The target, an aldehyde-activating protein from Alphaproteobacteria: MSDHKARCACGAVEIALSGSPVLQCYCHCSDCRDWLGAPVHGATGWPKAQVRWVKGADNVTTYKRTENSHRKSCKSCGGAVLVEHPSIGVVDVLASNIKDMKFSPSMHIYYGERMIDMKDGLPKFRKAPAALGGDGETMPE

The starting antibody Fv: VH: EVQLVESGGGLVQPGGSLRLSCAASGFTYKFNDMHWVRQAPGKGLEWVASIYTFVGTTYYADSVKGRFTISADTSKNTAYLQMNSLRAEDTAVYYCARDSPETIEPVFDYWGQGTLVTVSS VL: DIQMTQSPSSLSASVGDRVTITCRASQSIYNYLAWYQQKPGKAPKLLIYSASTLASGVPSRFSGSRSGTDFTLTISSLQPEDFATYYCQQSYDPPLTFGQGTKVEIK

Folding the sequences together gives this model.
């Protein structure tokens, strides 16, 4: 089983990741873009049983934009760390924080809210696939 | 109010089978991760099994692996523990517990009152 | 497997005493440690999680701390309702093992 680590920008918050993510995707939703200050979010989805706080669990702030989206940042540097999705028990870890794992996205979600066109040949979901609670509708690049 | 109610306990002979149920109510989420913990008479707590319902991942204590199966029916808000090839050392009160959705670490924030399983000739 | 060694196995104390229970993990579990209280004939009740965070509704006389792999539950002023058995549990890696328990008896 592979093991990885993710860190905030300053290293005061660290998490361990065991095994492989169940999802790697680009998220274009406005909530992610607003929170990160970025045109798109590179997301990796992990069952919470595969995620462990190993440093600085008490050094995070939580922004609960919705009840199913708990966005956590480092108190020391302000860097984003992860997003908890309590309704499905999945943790979204920013791909850029996992220095020892290549980001290999399989799809785009919330592409209907995008601010940038990405013609990479990957499936483009207007919202989300059915497995993530969406309607499964795709749209052109 | 979150409530967990176990049922299905009883007296069974060695080698027999029993299916425990944990009916949950008061949950706001469709996918609720659940655990089973047992306590033999006069003894401490022993974790038995876990199910993480969205992806369907399960974990078992070595003492029950291959004999017990944890499962869940999210449409009924019910978790199950199918216990096969029962042994005298499986005699215990069996509790179900909710994994808190507010934490990444497993934190058992609500427990049922338990159901007694007695394995005896 | 991660083993949790809890001590003492039992203790007797008077109302108002400071009570300390310890739990040692066989390897690093960071702050993945919870404390549960169990009264006779009842299900366990969560007291503390993440080593030191009080669960909702738990009196402030309870506290938890960590030094490396050593974890401590402290009751600053024992009350009659604190007569119970206390368990630590690691939540870092399955199997999610418990300590053996500490029975607290009122003198």
């Amino acid at each position: 089983m592979s093991d990885h680590k993710a860190r905030c920008a300053c290293g005061a918050v660290e998490i361990a990741l065991s095994g492989s993510p169940v999802l790697q995707c680009y998220c274009h939703c406005s909530d992610c873009r607003d929170w990160l200050g970025a045109p798109v979010h590179g997301a990796t989805g992990w069952p919470k049983a595969q995620v462990r706080w190993v440093k600085g669990a008490d050094n995070v702030t939580t922004y609960k934009r919705t009840e199913n989206s708990h966005r956590k940042s480092c108190k020391s540097c302000g860097g984003a760390v992860l997003v908890e999705h309590p309704s499905i028990g999945v943790v979204d870890v920013l791909a850029s924080n996992i220095k020892d794992m290549k980001f290999s996205p399989s799809m785009h979600i919330y592409y209907g809210e995008r601010m940038i066109d990405m013609k990479d040949g990957l499936p483009k979901f207007r919202k989300a696939p059915a497995a993530l609670g969406g309607d499964g509708e795709t749209m052109p690049e | 109010e979150v409530q967990l109610v176990e049922s299905g306990g009883g007296l069974v002979q060695p080698g027999g089978s029993l299916r425990l149920s944990c009916a949950a109510s008061g949950f706001t989420y469709k996918f609720n991760d659940m655990h089973w913990v047992r306590q033999a008479p006069g003894k401490g707590l022993e974790w038995v099994a876990s199910i993480y319902t969205f992806v369907g991942t399960t974990y078992y204590a070595d003492s029950v692996k291959g004999r017990f199966t944890i499962s869940a029916d999210t449409s009924k808000n019910t978790a199950y523990l199918q216990m096969n090839s029962l042994r005298a050392e499986d005699t215990a009160v069996y509790y179900c517990a909710r994994d808190s959705p507010e934490t990444i670490e497993p934190v058992f924030d609500y427990w049922g009152q338990g159901t007694l399983v007695t394995v005896s000739s | 497997d991660i083993q949790m060694t809890q001590s003492p196995s039992s203790l007797s104390a008077s109302v108002g005493d400071r009570v300390t229970i310890t739990c040692r993990a066989s390897q690093s579990i960071y702050n993945y440690l919870a404390w549960y209280q169990q009264k006779p004939g009842k299900a366990p009740k969560l007291l503390i999680y993440s080593a030191s965070t009080l669960a909702s509704g738990v009196p402030s006389r309870f506290s938890g701390s960590r030094s490396g792999t050593d974890f401590t539950l402290t009751i600053s002023s024992l009350q009659p309702e604190d007569f119970a058995t206390y368990y630590c549990q690691q939540s870092y890696d399955p199997p999610l093992t418990f300590g053996q328990g500490t029975k607290v008896e009122i003198k």

Binder residues are marked HC (heavy chain) or LC (light chain) and numbered sequentially along each chain, not by an antibody scheme. Unmarked residues belong to the target. All structures and binding effects were computed, and none was measured experimentally.

The starting Fv covered the target's Pro47 to Val54 stretch and the region from Leu82 to Val91, with further contacts at Lys64 and Glu67. This site mixed basic side chains, such as Lys48 and Arg52, with nonpolar ones, such as Trp53, Ile88 and Val90. The starting Fv served as the first working design.

## Design 1: HC Y29W + I104S

HC Tyr29 lay against Pro86 and Ser87 and hydrogen-bonded to the Glu67 backbone, while HC Ile104 sat among Val51, Trp53, Leu82, Glu84 and Val91. Mutating both was predicted to weaken binding. The Fv could not be placed reliably. Serine probably left a largely nonpolar patch uncovered, though the bulkier tryptophan may also have mattered.

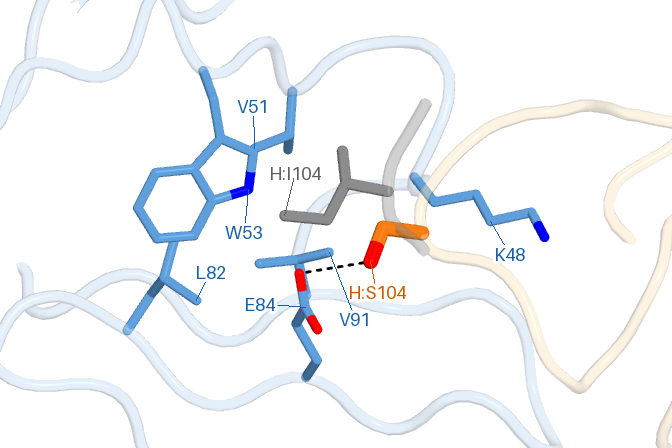
HC I104S near Val51, Trp53, Leu82 and Val91, with the old side chain gray, the new one orange and target residues blue. The close-ups each come from a single predicted structure, whose polar contacts are dashed; some don't hold up in repeat predictions, and the text doesn't count them.

## Design 2: HC Y29A + LC Y92S

HC Tyr29 touched Glu67, Pro86 and Ser87, and LC Tyr92 met Arg52 through packing and a backbone hydrogen bond. The pair was computed to be strongly unfavorable and gave no dependable complex. Losing aromatic surface was a plausible cause, but neither mutation was isolated.

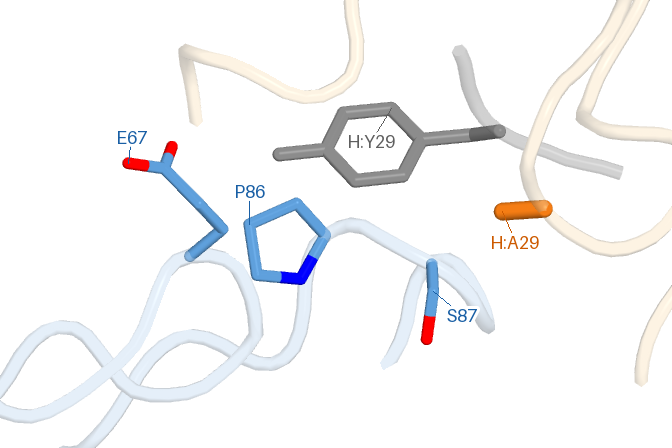
HC Y29A beside Glu67, Pro86 and Ser87.

## Design 3: HC F31N

HC Phe31 rested on Ile88. Asparagine here was predicted to weaken binding greatly. The binding geometry became uncertain, perhaps because a short polar side chain could neither cover Ile88 nor reach other partners.

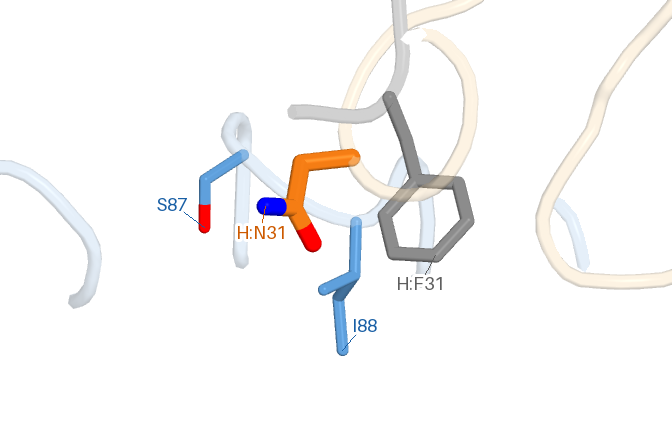
HC F31N with Ser87 and Ile88.

## Design 4: LC Y30G + Y32S

LC Tyr30 contacted Val54, while LC Tyr32 lay against Arg52 and Trp53 and hydrogen-bonded to the Trp53 backbone. Removing both rings was computed to be highly unfavorable. No trustworthy arrangement emerged. Glycine and serine probably offered too little surface to this stretch of the target.

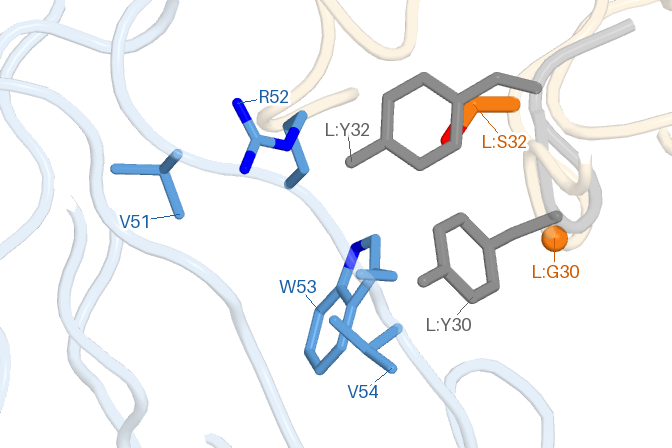
LC Y30G + Y32S alongside Arg52, Trp53 and Val54.

## Design 5: HC T103S + LC N31L

HC Thr103 made a backbone hydrogen bond to Lys48, and LC Asn31 only grazed Ala57. These mutations were predicted to weaken binding, and the interface could not be modelled with confidence. The old contacts did not explain the result, since serine can make the same backbone bond.

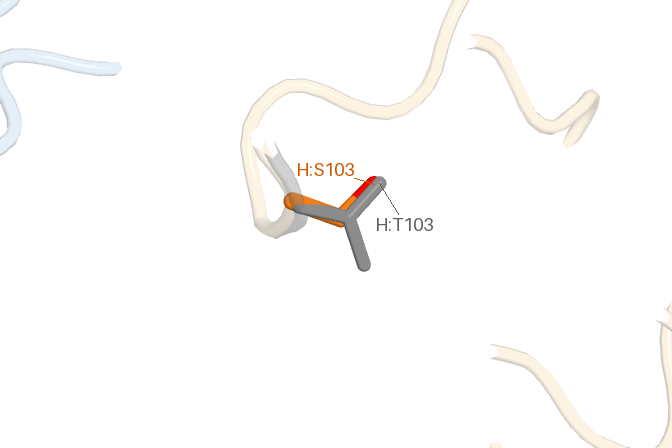
HC T103S, with no target residue near enough to be drawn.

## Design 6: HC E102A

HC Glu102 formed a salt bridge with Lys64. Alanine was computed to be very unfavorable and left the Fv without a well-defined position. The charge pair likely helped to hold the starting orientation.

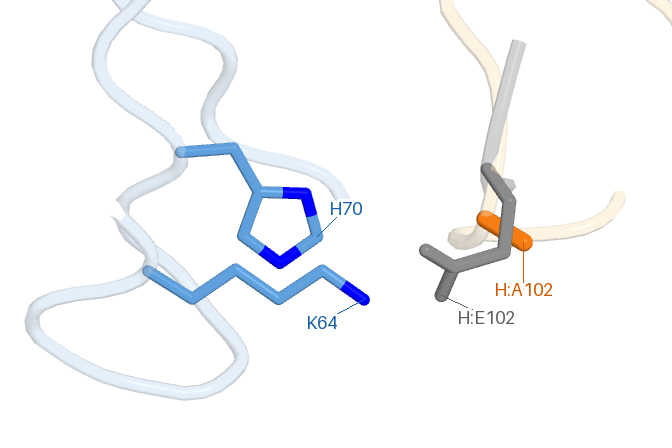
HC E102A near Lys64 and His70.

## Design 7: HC Y52M

HC Tyr52 leaned on Ala49. The change to methionine was predicted to weaken binding sharply. New contacts could not be assigned, but a flexible chain may have been a poor substitute for a flat, rigid ring with a hydroxyl.

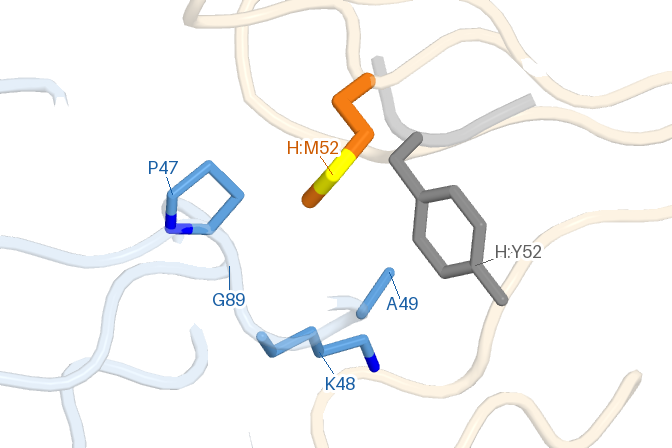
HC Y52M among Pro47, Lys48, Ala49 and Gly89.

## Design 8: HC Y52M + T103I

This design again replaced the ring next to Ala49 and also changed HC Thr103, whose backbone bonded to Lys48. The combination was computed to be strongly unfavorable, with no reliable placement. HC Y52M had done similar damage alone, and isoleucine did not rescue it.

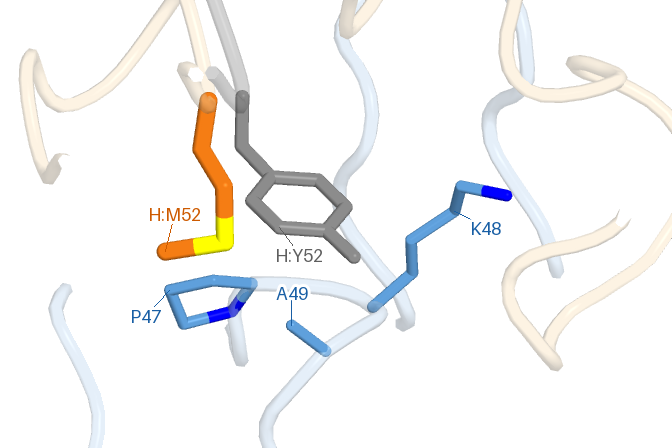
HC Y52M next to Pro47, Lys48 and Ala49.

## Design 9: HC P106I

HC Pro106, in CDR-H3, had no consistent contact with the target. Isoleucine was predicted to strengthen binding, and this variant replaced the starting Fv as the working design.

HC Ile106 settled against Lys48, and the Fv shifted on the target. HC Tyr52 gained contact with Lys48, HC Phe54 with Leu132 and HC Tyr59 with Ala49, while HC Tyr29 let go of Glu67, Pro86 and Ser87. The benefit may have come from the added nonpolar packing, from freeing the loop of proline's backbone constraint, or from both.

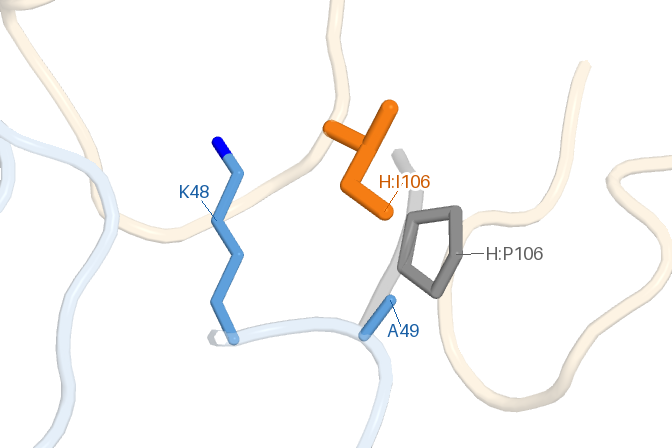
HC P106I with Lys48 and Ala49.

## Design 10: HC F54L

HC Phe54 now contacted Ile88, Val90, Ala131 and Leu132. Leucine was computed to be roughly neutral and was not kept. It only brushed Ala131 and Leu132, but HC Thr103 gained a backbone hydrogen bond to Lys48 and HC Ile106 reached Ala49, which may have offset the loss.

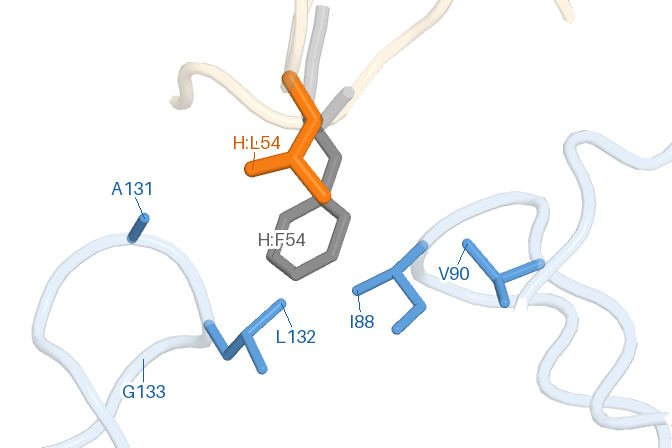
HC F54L amid Ile88, Val90, Ala131 and Leu132.

## Design 11: HC T57D + S100L

HC Thr57 lightly touched Val22 and Pro47, and HC Ser100 had no lasting target partner. Together the mutations were predicted to weaken binding severely. The complex was too uncertain to interpret. A charge near nonpolar residues could have been costly, as could a bulky leucine within CDR-H3.

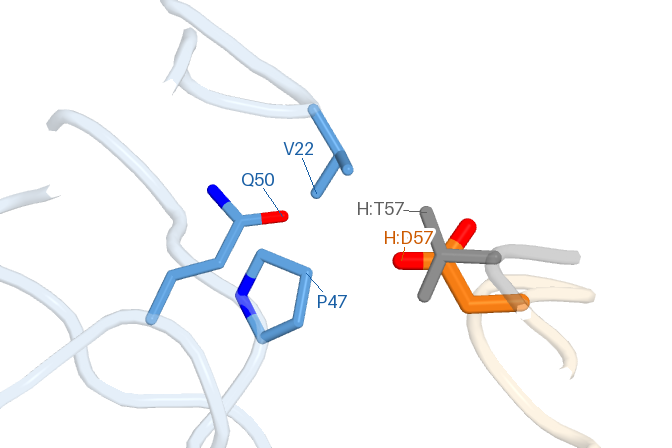
HC T57D near Val22, Pro47 and Gln50.

## Design 12: LC Y30S

In the working design, LC Tyr30 sat against Ala57. Serine left predicted binding about unchanged and was not adopted. It hydrogen-bonded to Asp58, and HC Ile106 picked up Ala49, while packing was lost between HC Phe54 and Ile88 and between LC Tyr92 and Arg52. A ring seemed dispensable here, hinting that LC Y32S was the costlier part of design 4, although that preceded the shift.

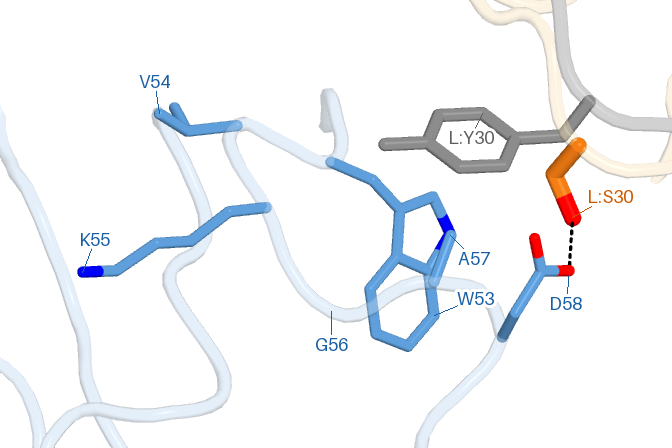
LC Y30S beside the stretch from Trp53 to Asp58.

## Design 13: HC Y52E + LC D93N

HC Tyr52 lay against Lys48 and Ala49, and LC Asp93 formed a salt bridge with Arg52. This pair was computed to be unfavorable. HC Glu52 touched Pro47 instead and made no salt bridge to Lys48, while LC Asn93 stayed against Arg52 without the charge pairing. HC Phe54 lost Ile88 and Val90, though HC Ile106 gained Ala49. The missing ring, the missing salt bridge or both could account for the result.

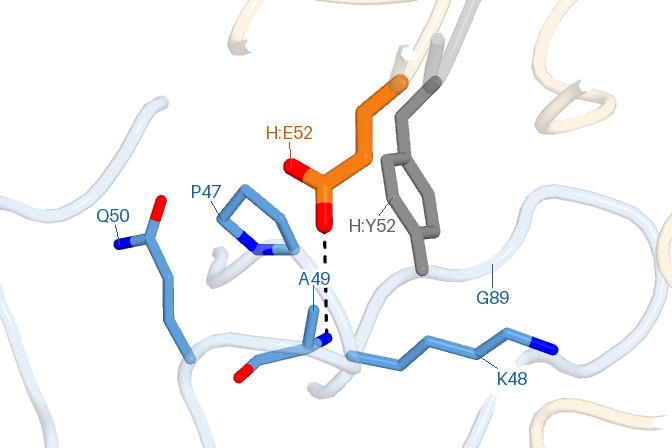
HC Y52E with Pro47, Lys48, Ala49 and Gln50.

## Design 14: HC F31R + D33Y

HC Phe31 still rested on Ile88, and HC Asp33 made only glancing contact with Lys48, Ile88 and Gly89. The double mutation was predicted to strengthen binding and entered the working design.

HC Arg31 hydrogen-bonded to the Ala131 backbone. HC Tyr33 fitted against Lys48 and Gly89 and hydrogen-bonded to the backbone of each. HC Tyr52 exchanged Lys48 and Ala49 for Pro47 and a hydrogen bond to the Ile88 backbone, HC Ile106 gained Ala49, and HC Phe54 left Ile88. Long side chains with polar tips probably reached backbone groups that shorter ones, such as the asparagine of design 3, could not. Neither mutation was tried alone.

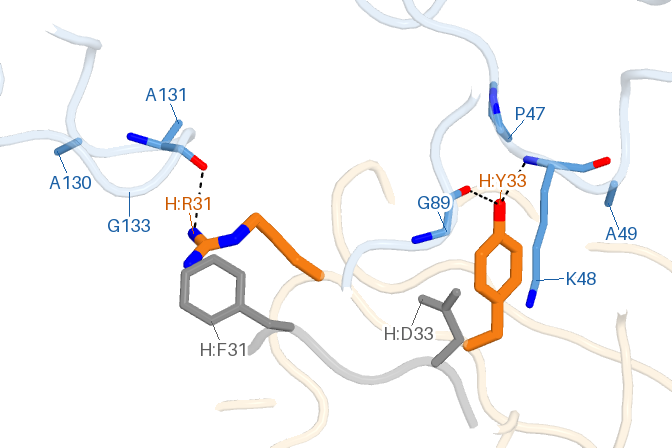
HC F31R + D33Y near Lys48, Gly89 and Ala131.

## Design 15: HC T57V + LC Y92F

HC Thr57 skimmed Gln50, while LC Tyr92 contacted Arg52 and Trp53 and hydrogen-bonded to the Trp53 backbone. The mutations, each removing a hydroxyl, were computed to be favorable together, and both were carried forward.

HC Val57 remained at the fringe of Gln50, LC Phe92 kept only the packing against Trp53, and HC Arg31 gained contact with Ile88. These contacts did not clearly explain the gain. Unlike the earlier aspartate and serine at these positions, the new residues preserved shape, and they may have been easier to remove from water.

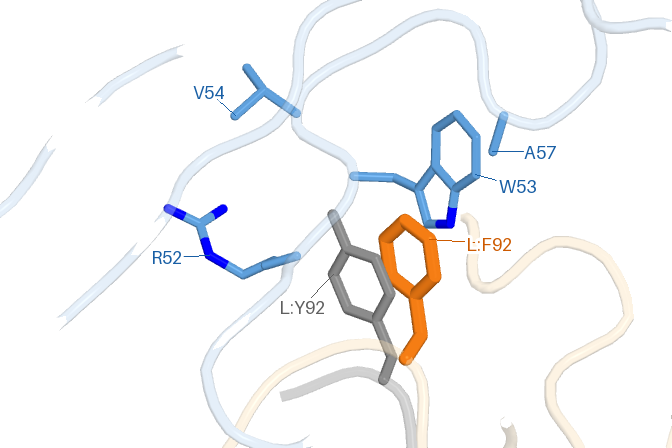
LC Y92F alongside Arg52, Trp53 and Val54.

## Design 16: HC I104M

HC Ile104 nestled among Lys48, Glu84, Gly89 and Val91, with a backbone hydrogen bond to Lys48. Methionine was predicted to weaken binding and was dropped. It kept Lys48 and Glu84 but traded Gly89 and Val91 for Pro86, and the backbone bond passed to HC Thr103. HC Ile106 also lost Lys48, and HC Arg31 lost a hydrogen bond to the Leu132 backbone. A compact, branched hydrophobe seemed to fit better, consistent with design 1.

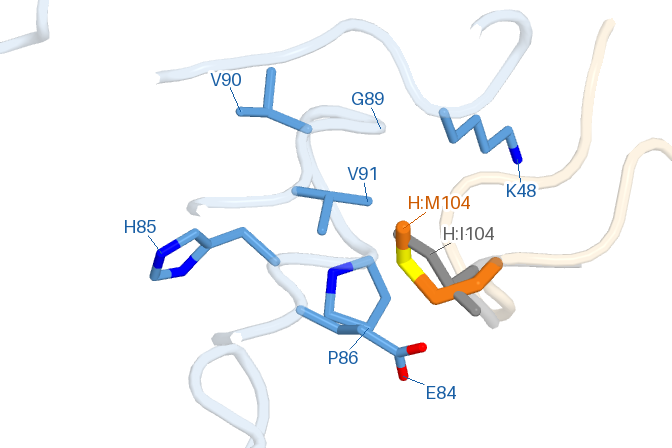
HC I104M among Lys48, Glu84, Pro86, Gly89 and Val91.

## The final design and the target's preferences

Design 15 was the best overall and was computed to be far more favorable than the starting Fv. It carried HC F31R + D33Y + T57V + P106I and LC Y92F.

Its sequence: VH: EVQLVESGGGLVQPGGSLRLSCAASGFTYKRNYMHWVRQAPGKGLEWVASIYTFVGVTYYADSVKGRFTISADTSKNTAYLQMNSLRAEDTAVYYCARDSPETIEIVFDYWGQGTLVTVSS VL: DIQMTQSPSSLSASVGDRVTITCRASQSIYNYLAWYQQKPGKAPKLLIYSASTLASGVPSRFSGSRSGTDFTLTISSLQPEDFATYYCQQSFDPPLTFGQGTKVEIK

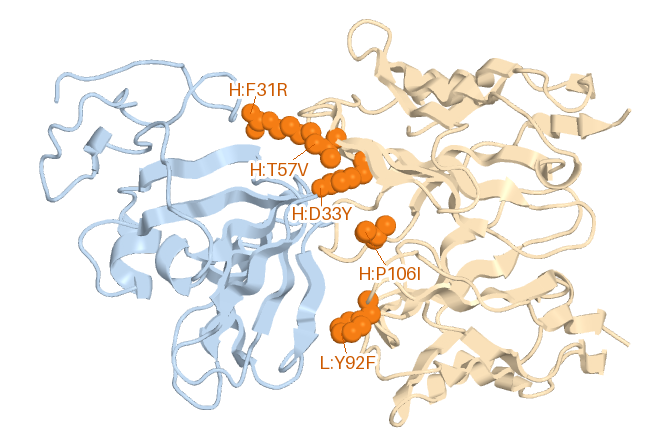
The final complex, with the target pale blue, the binder pale orange and side chains that differ from the start as orange spheres.

The predictions favored a binder built around Lys48, with an acid at HC 99 for the salt bridge, branched hydrophobes at HC 104 and HC 106, and backbone hydrogen bonds from CDR-H3. Around this core they favored long hydrogen-bond donors that reached the target's backbone: HC Arg31 at Ala131 and Leu132, HC Tyr33 at Lys48 and Gly89, and HC Tyr52 at Ile88. On the light chain, the preferred design set aromatic rings at LC 32 and LC 92 against Trp53 and an acid at LC 93 against Arg52, although these positions were only varied alongside others.

Leucine at HC 54 and serine at LC 30 were tolerated. The predictions argued against losing the ring at HC 52, placing asparagine at HC 31 or methionine at HC 104 and, at least in the starting orientation, removing the acid at HC 102. They also disfavored trimming pairs of contacting tyrosines to small residues, and combining an acid at HC 57 with leucine at HC 100.